Mutations in a minibinder designed against a DUF2258 domain-containing protein

Target sequence: MKETFWESFMPLTQRFKISPTSKGAIFKLKRWFYLNFFTKISAEVKERNKQAWLELSRRLIDEINRRGASDKPARITLEYEKGANNEFTPLRATVELMEIKPLEVFTIELGKEERKVEEKTGEAEILKAQLSQLLKKAQELGISVEELIKRQS

Starting binder sequence: SKKEEEIMELLMELFDLYERAFELLGEIRLMGDERLEQAEKDIENLMKIINEIINEEMGMEKFEFQ

Predicted structure:
Amino acid sequence: MKETFWESFMPLTQRFKISPTSKGAIFKLKRWFYLNFFTKISAEVKERNKQAWLELSRRLIDEINRRGASDKPARITLEYEKGANNEFTPLRATVELMEIKPLEVFTIELGKEERKVEEKTGEAEILKAQLSQLLKKAQELGISVEELIKRQS
Amino acid sequence: SKKEEEIMELLMELFDLYERAFELLGEIRLMGDERLEQAEKDIENLMKIINEIINEEMGMEKFEFQ
């Protein structure tokens, strides 16, 4: 007598951290999907999982757009099933849309505002340089990025 | 394959870079300093480029917020 088992039917839950915007919340969900359901799997399962993701993301984005909420803070919780071959089946996505209101605003002047502006400008230049390096790597891997390289500069 | 692993690593680096850019964009917008206007534009453009590469490599249509 064989007992088969089991819980490919038990739902799993992934609760994401609060994101400052709904756009950012969906990007975190996309990263999680890519890592867990889009890499190191057969091409057949990858295509199935891609279609499930496209439907999920389309519906999420449509609902956020309908509410004008793309810049509102949000937390996504996803209930899903994971098949024996890493098949992704989303079951329910819950989006908590929020607003952030300051309790109090006070200012302390310490006379170093120029340094903060220079610091942020420098950080932006570092990110641009890192993107340039990744675009060159993409090009070396045969990814077509010539138009993207032009747009960055 | 080995090339597939290199592409996966590239995409993970692009995901990470996007998130760092998103955090910086929020900080710049909170400051509201006009001297950061170009940096803000540069970061927005960088995030757009990253998202386009990721969507293209995943074979996905783009869905845009309104």

The site was largely helical. One part presented the target's aromatic Phe27, Tyr34 and Phe38 beside basic Lys28, Lys30 and Arg31; another presented Leu127, Leu131, Leu134 and Leu141 among charged side chains. The 66-residue binder lay against both with two helices, and its C-terminal tail followed the target from Lys50 to Ser70. All structures and effects on binding came from computational prediction, and none was measured. Each design was built on and compared with the template, the best sequence up to that point.

Design 1. In R20S+Q66N, binder Arg20 had packed against target Leu127 and hydrogen-bonded to Gln130, while the terminal Gln66 had met target Asn65. The predicted interaction was preserved, and the template was unchanged. Ser20 only grazed target Leu134, Asn66 kept the backbone hydrogen bond to Asn65, and the binder shifted in the site. The arginine's contacts appeared dispensable.

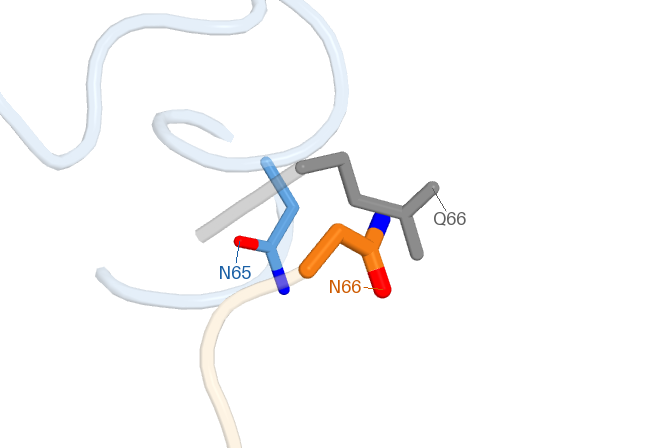
Q66N beside target Asn65, with the old side chain in gray, the new one in orange and the target in blue. Each close-up shows one of several predicted models, with close polar atoms joined by dashes; a bond that most other predictions lack is treated as absent in the text.

Design 2. The binder's tail was changed by M60I+E61P. Met60 had rested on target Phe38, Lys50, Trp53 and Leu54, and Glu61 had skimmed Leu54. Predicted binding was enhanced, and this became the template. Ile60 kept its predecessor's partners except Phe38, and Pro61 settled against Leu54. A branched residue followed by proline may have stiffened the tail over this nonpolar patch, although neither mutation was tested alone.

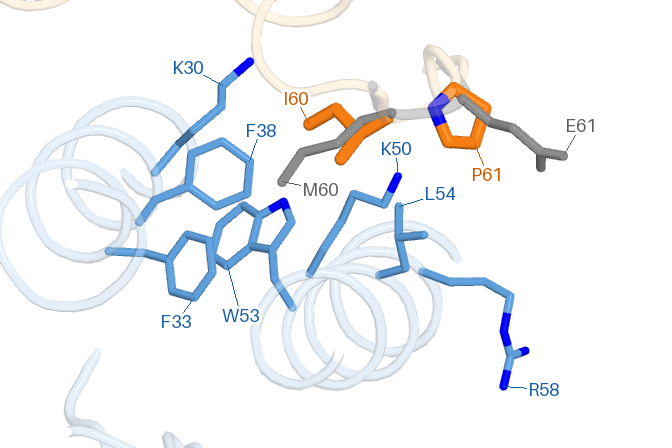
M60I+E61P among target Phe38, Lys50, Trp53 and Leu54.

Design 3. Y18A+F63L replaced two binder aromatics: Tyr18 in helix 1, which had packed against target Phe27, and Phe63 in the tail, which had covered target Leu54, Arg58 and Ile61. Predicted binding was greatly reduced, and the pair was discarded. Ala18 no longer engaged Phe27, Leu63 lay against target Ser57 and Ile61, and contacts near the binder's N-terminus rearranged. Removing the tyrosine ring may have left a gap in the interface, but the mutations were not separated.

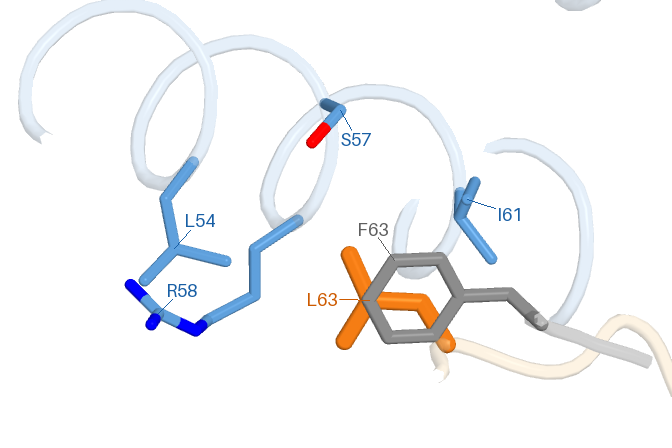
F63L with target Leu54, Ser57, Arg58 and Ile61.

Design 4. P61V+F63S altered binder Pro61, which had sat on target Leu54, and again Phe63, which had spanned Leu54, Arg58 and Ile61. For predicted binding the pair was inconsequential, and it was not adopted. Val61 made little contact with Leu54, and Ser63 retained only Ile61. Tolerance of so small a residue at position 63 suggested that the loss in design 3 owed more to Y18A.

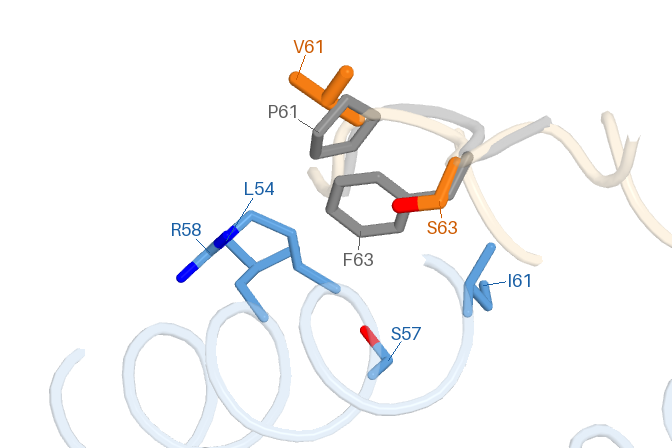
P61V+F63S near target Leu54, Arg58 and Ile61.

Design 5. M8E replaced a methionine in binder helix 1 that had touched target Tyr34, Thr39 and Lys40. Benchmarked against the template, the variant ranked about equally for predicted binding and did not replace it. Glu8 packed only against Thr39. The position probably lay at the rim of the interface, where a charge could remain in water.

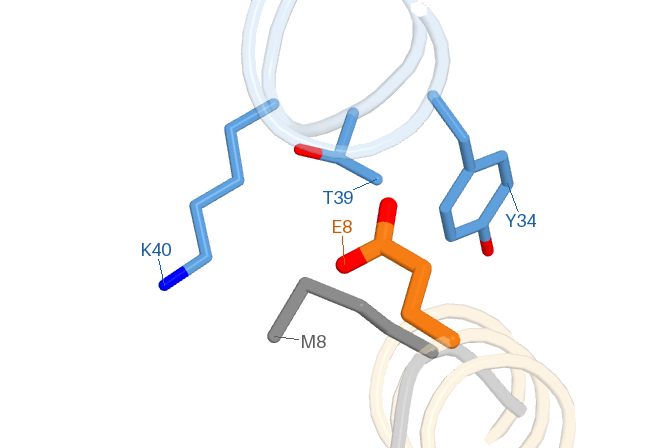
M8E with target Tyr34, Thr39 and Lys40.

Design 6. L25K replaced binder Leu25, a helix 1 residue without a persistent target contact. The modelled interaction was strengthened, and the mutation entered the template. Lys25 had no stable partner on the target either, so the contacts did not explain the gain.

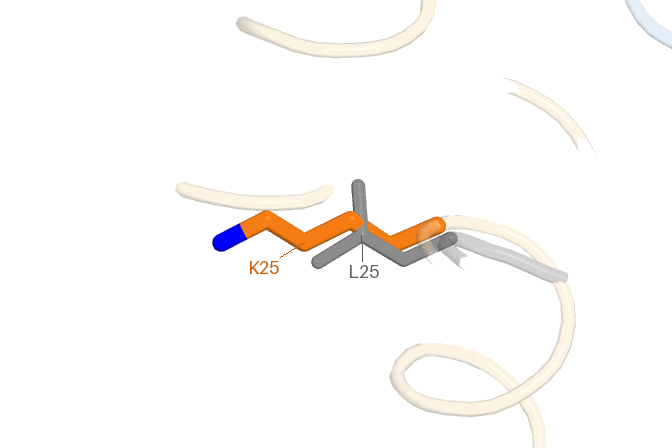
L25K, with no target residue near enough to be drawn.

Design 7. The binder was changed by E13F+R35Q. Glu13 in helix 1 had packed against target Leu134 and paired with Lys137; Arg35 in helix 2 had packed against target Val117 and paired with Glu114. Predicted binding was impaired, and the template stood. Phe13 still met Leu134, Gln35 merely brushed Val117, and both salt bridges disappeared. Either lost charge pair could have contributed.

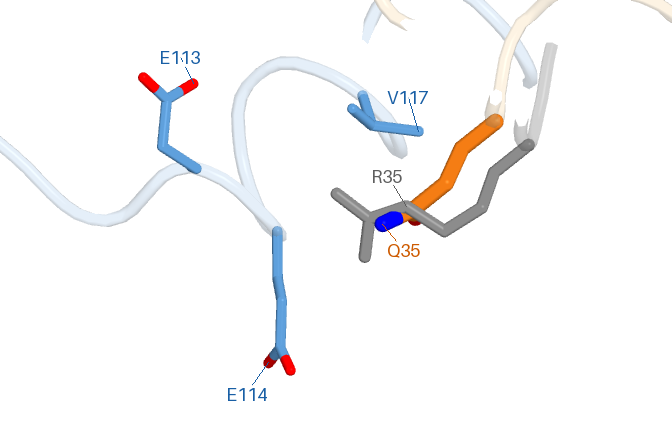
R35Q near target Glu113, Glu114 and Val117.

Design 8. E13K+M58V reversed the charge of binder Glu13, the partner of target Lys137, and shortened Met58, which had reached from the end of helix 2 to target Lys30, Phe33, Tyr34 and Phe38. Following these mutations, computed binding was reduced, and neither was kept. Lys13 retained Leu134 but lost the salt bridge, while Val58 reached only Tyr34 and Phe38. Both an unmatched positive charge and an underfilled aromatic pocket were plausible causes.

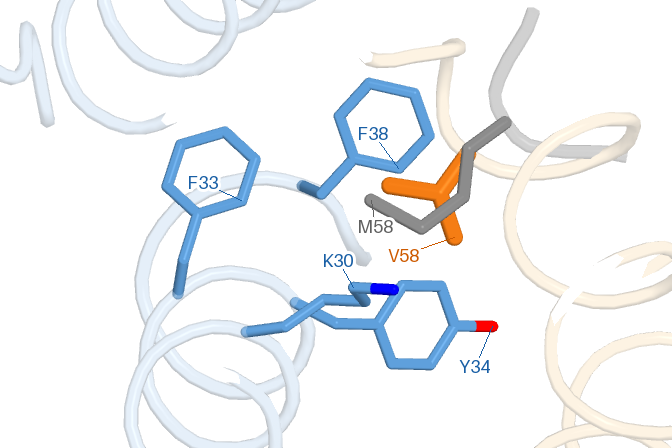
M58V beside target Lys30, Phe33, Tyr34 and Phe38.

Design 9. L36Q+L46F changed two leucines in binder helix 2. Leu36 had lain against target Val117 and Lys120, and Leu46 against target Leu127, Lys128 and Leu131. The pair was predicted to be harmful and was dropped. Gln36 hydrogen-bonded to the Val117 backbone but lost Lys120. Phe46 kept the same neighbors, yet binder Asp42 parted from Lys128. The bulkier ring may have crowded the helices, or glutamine may have been a poor substitute for nonpolar packing.

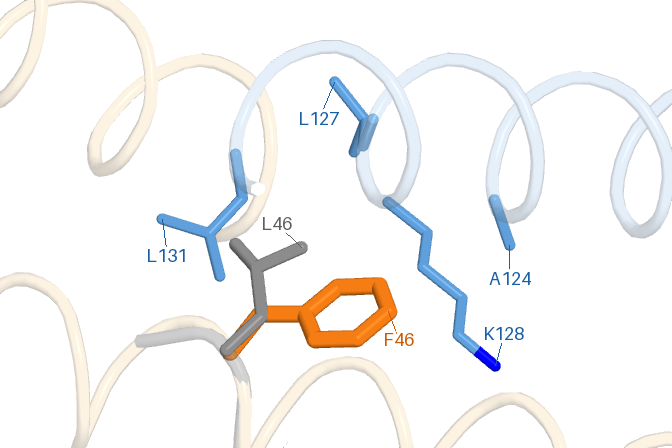
L46F against target Ala124, Leu127, Lys128 and Leu131.

Design 10. In F15W+F65R, binder Phe15 had nested among target Phe27, Lys30, Arg31 and Tyr34, and Phe65 had tucked against target Lys23, Ile26, Ile61, Ile64 and Ser70. The variant ranked below the template for predicted binding and was set aside. Trp15 kept the same partners, whereas Arg65 made no lasting contact and binder Ile60 lost target Lys50 and Trp53. The tail had probably lost a hydrophobic anchor, although a cost from the larger tryptophan could not be excluded.

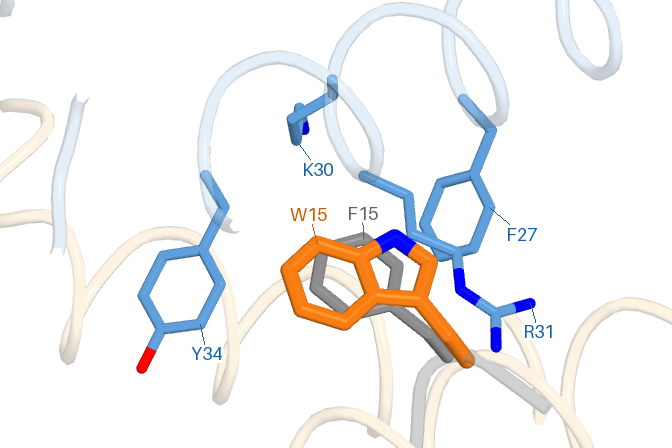
F15W among target Phe27, Lys30, Arg31 and Tyr34.

Design 11. M58I alone replaced the binder methionine that had contacted target Lys30, Phe33, Tyr34 and Phe38. The predicted interaction was weakened, so Met58 stayed. Like valine, isoleucine reached only Tyr34 and Phe38, and binder Gly59 lost its backbone hydrogen bond to target Lys50. The pocket seemed to suit a long, flexible side chain better than one branched close to the backbone.

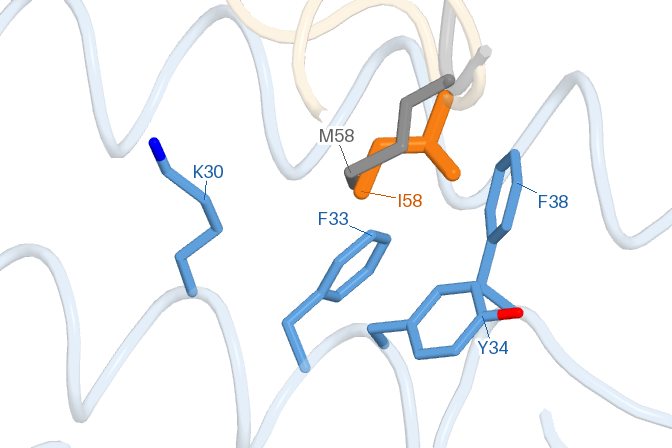
M58I with target Lys30, Phe33, Tyr34 and Phe38.

Design 12. The binder was changed by M8E+K48E. Met8 had touched target Tyr34, Thr39 and Lys40, and Lys48 in helix 2 had only brushed target Arg151. Predicted binding was enhanced, and both mutations entered the template. Glu8 packed against Thr39 and hydrogen-bonded to the Lys40 backbone, while Glu48 formed a salt bridge with Arg151. Because M8E alone had been neutral on an earlier template, the likelier source of the gain was the opposite charge now facing Arg151.

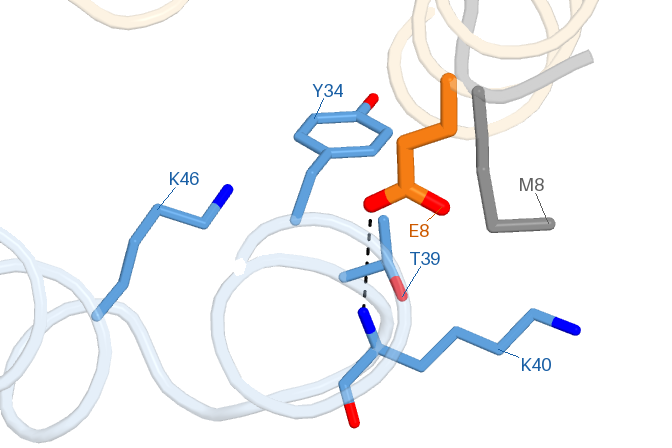
M8E near target Tyr34, Thr39, Lys40 and Lys46.

Design 13. D42T replaced an aspartate in binder helix 2 that had paired with target Lys128 while lying close to the like-charged Glu125. Following this mutation, predicted binding was essentially unaltered, and the template remained. Thr42 scarcely reached Lys128. The lost attraction and the relieved repulsion may have cancelled.

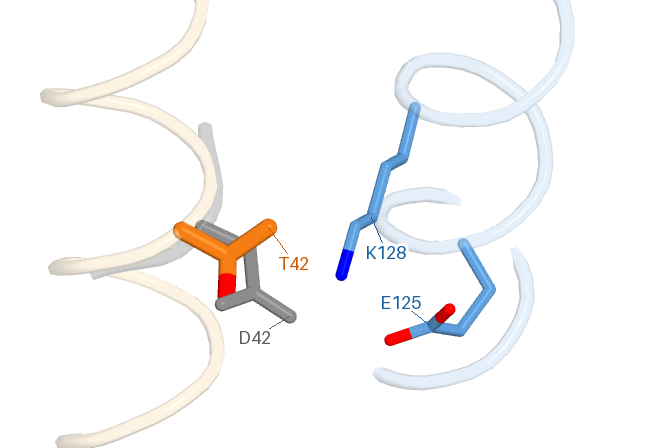
D42T near target Glu125 and Lys128.

Design 14. R20K+F22E changed binder Arg20, which had contacted target Leu127 and Gln130, and Phe22, which had rested on target Pro20 and Gly24. The pair made little difference to computed binding and was not retained. Lys20 only skimmed Leu127. Glu22 kept the packing, hydrogen-bonded to target Thr21 and Gly24, and paired with Lys28, but binder Glu19 switched from Lys28 to Arg31. The new polar contacts may have done little more than replace old ones and bonds to water.

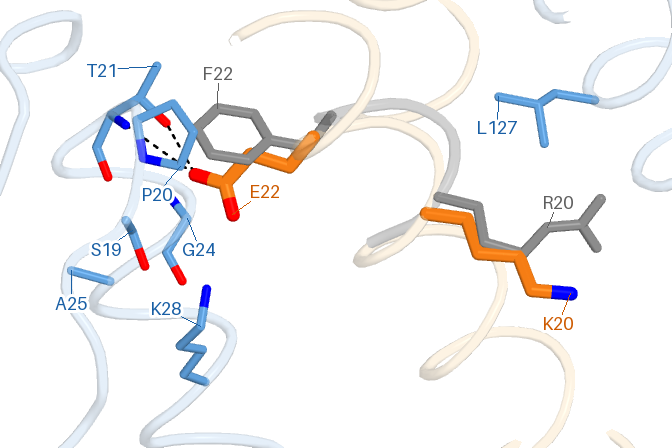
R20K+F22E with target Pro20, Thr21, Gly24, Lys28 and Leu127.

Design 15. K3Y replaced binder Lys3, which had hydrogen-bonded to the backbone of target Leu141. The variant ranked level with the template for predicted binding and was not carried forward. Tyr3 packed against Leu141 instead, apparently an even trade at the start of helix 1.

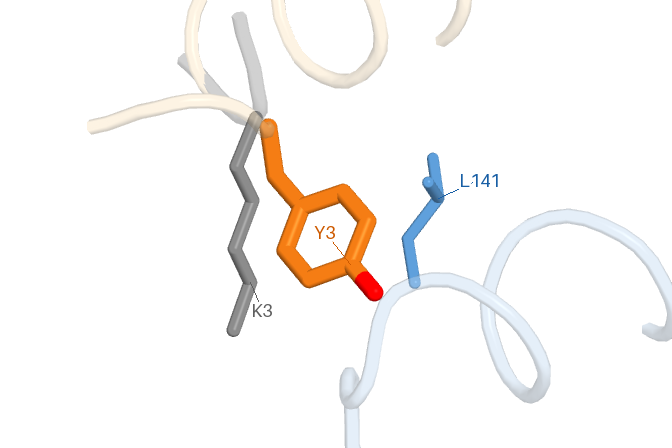
K3Y beside target Leu141.

Design 16. In I7V+R20K, binder Ile7 had packed against target Leu141, and Arg20 had met target Leu127 and Gln130. The modelled interaction was preserved, and the template was kept. Val7 and Lys20 made only glancing contact with those residues, suggesting that neither position contributed much.

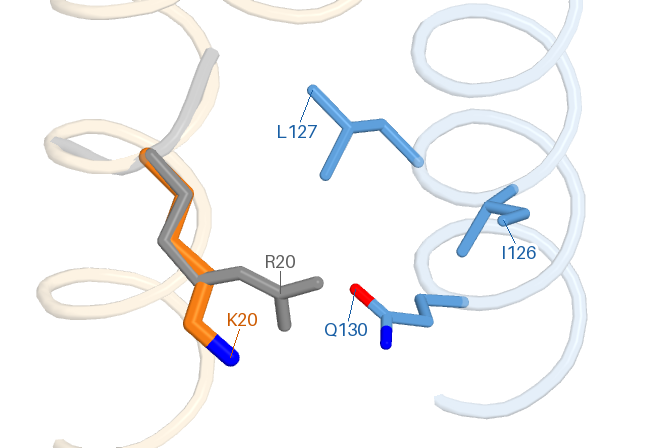
R20K near target Ile126, Leu127 and Gln130.

Design 17. Binder helix 2 was changed by I50E+E52I. Ile50 had packed against target Leu131, and Glu52 had paired with target Arg151. Predicted binding was impaired, and the pair was rejected. Glu50 largely withdrew from Leu131, as did binder Leu46, while Ile52 exchanged the salt bridge for packing against target Leu148. A carboxylate probably suited the leucine surface poorly, although the lost charge pair may also have mattered.

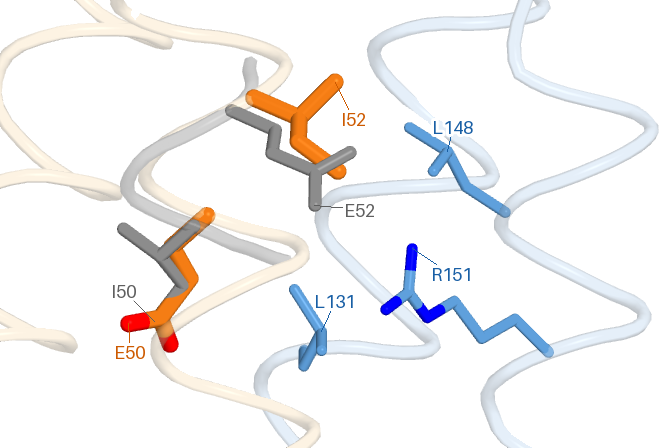
I50E+E52I with target Leu131, Leu148 and Arg151.

Design 18. A39K lengthened binder Ala39 in helix 2, which had just reached target Ala124. Predicted binding was unaltered, and the mutation was not adopted. Lys39 packed against target Thr121 and paired with Glu125. This salt bridge may have been too exposed to water to add much.

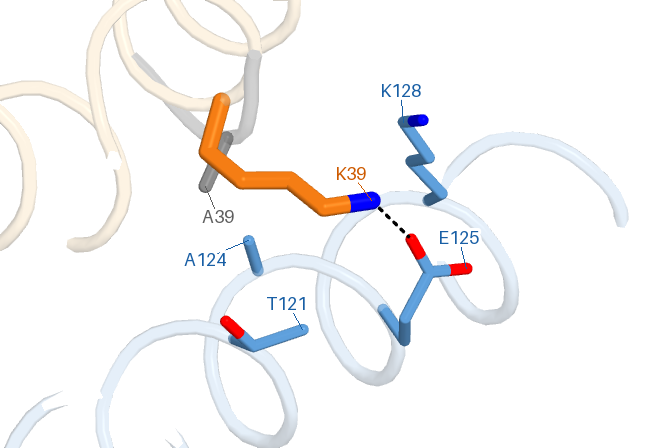
A39K among target Thr121, Ala124, Glu125 and Lys128.

The best design overall was design 12, which carried M8E+L25K+K48E+M60I+E61P. It ranked far above the starting binder for predicted binding, and its interface was modelled with confidence.

Final binder sequence: SKKEEEIEELLMELFDLYERAFELKGEIRLMGDERLEQAEKDIENLMEIINEIINEEMGIPKFEFQ

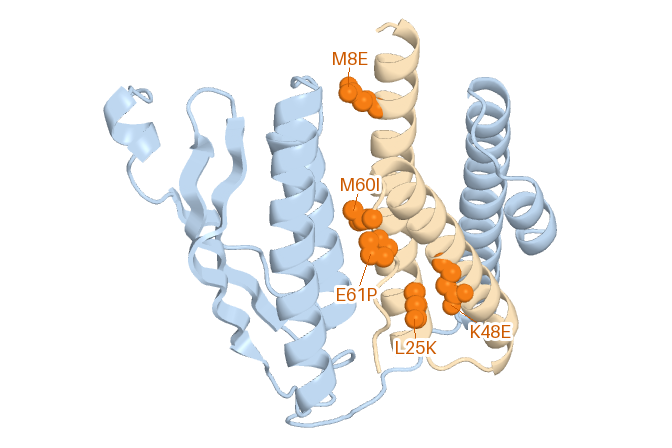
The final complex, with the target in pale blue, the binder in pale orange and the side chains that differ from the start as orange spheres.

For this target, the predictions favored a nonpolar core with matched charges at its margins. The clearest preference was for methionine at binder position 58, against target Phe33, Tyr34 and Phe38, where valine and isoleucine fell short. Paired mutations supported keeping binder Tyr18 on target Phe27, Phe65 against target Ile26, Ile61 and Ile64, and aliphatic Leu36, Leu46 and Ile50 along the target surface from Val117 to Leu131. Binder Phe15 also sat centrally, and the one design that enlarged it fared worse. In the tail, Ile60 with Pro61 was favored over the starting pair, near target Trp53 and Leu54.

At the margins, the predictions favored glutamates at binder positions 48 and 52 facing target Arg151 and, less certainly, at position 13 facing target Lys137. Lysine was preferred to leucine at binder position 25 for reasons the contacts did not reveal. Binder positions 3, 7, 8, 20, 22, 39, 42, 63 and 66 tolerated substitution, and extra polar contacts there did not by themselves improve predicted binding. The changes to avoid were shrinking Tyr18, placing a branched residue at position 58, and putting charges where Ile50 and Phe65 met the target's hydrophobic surface.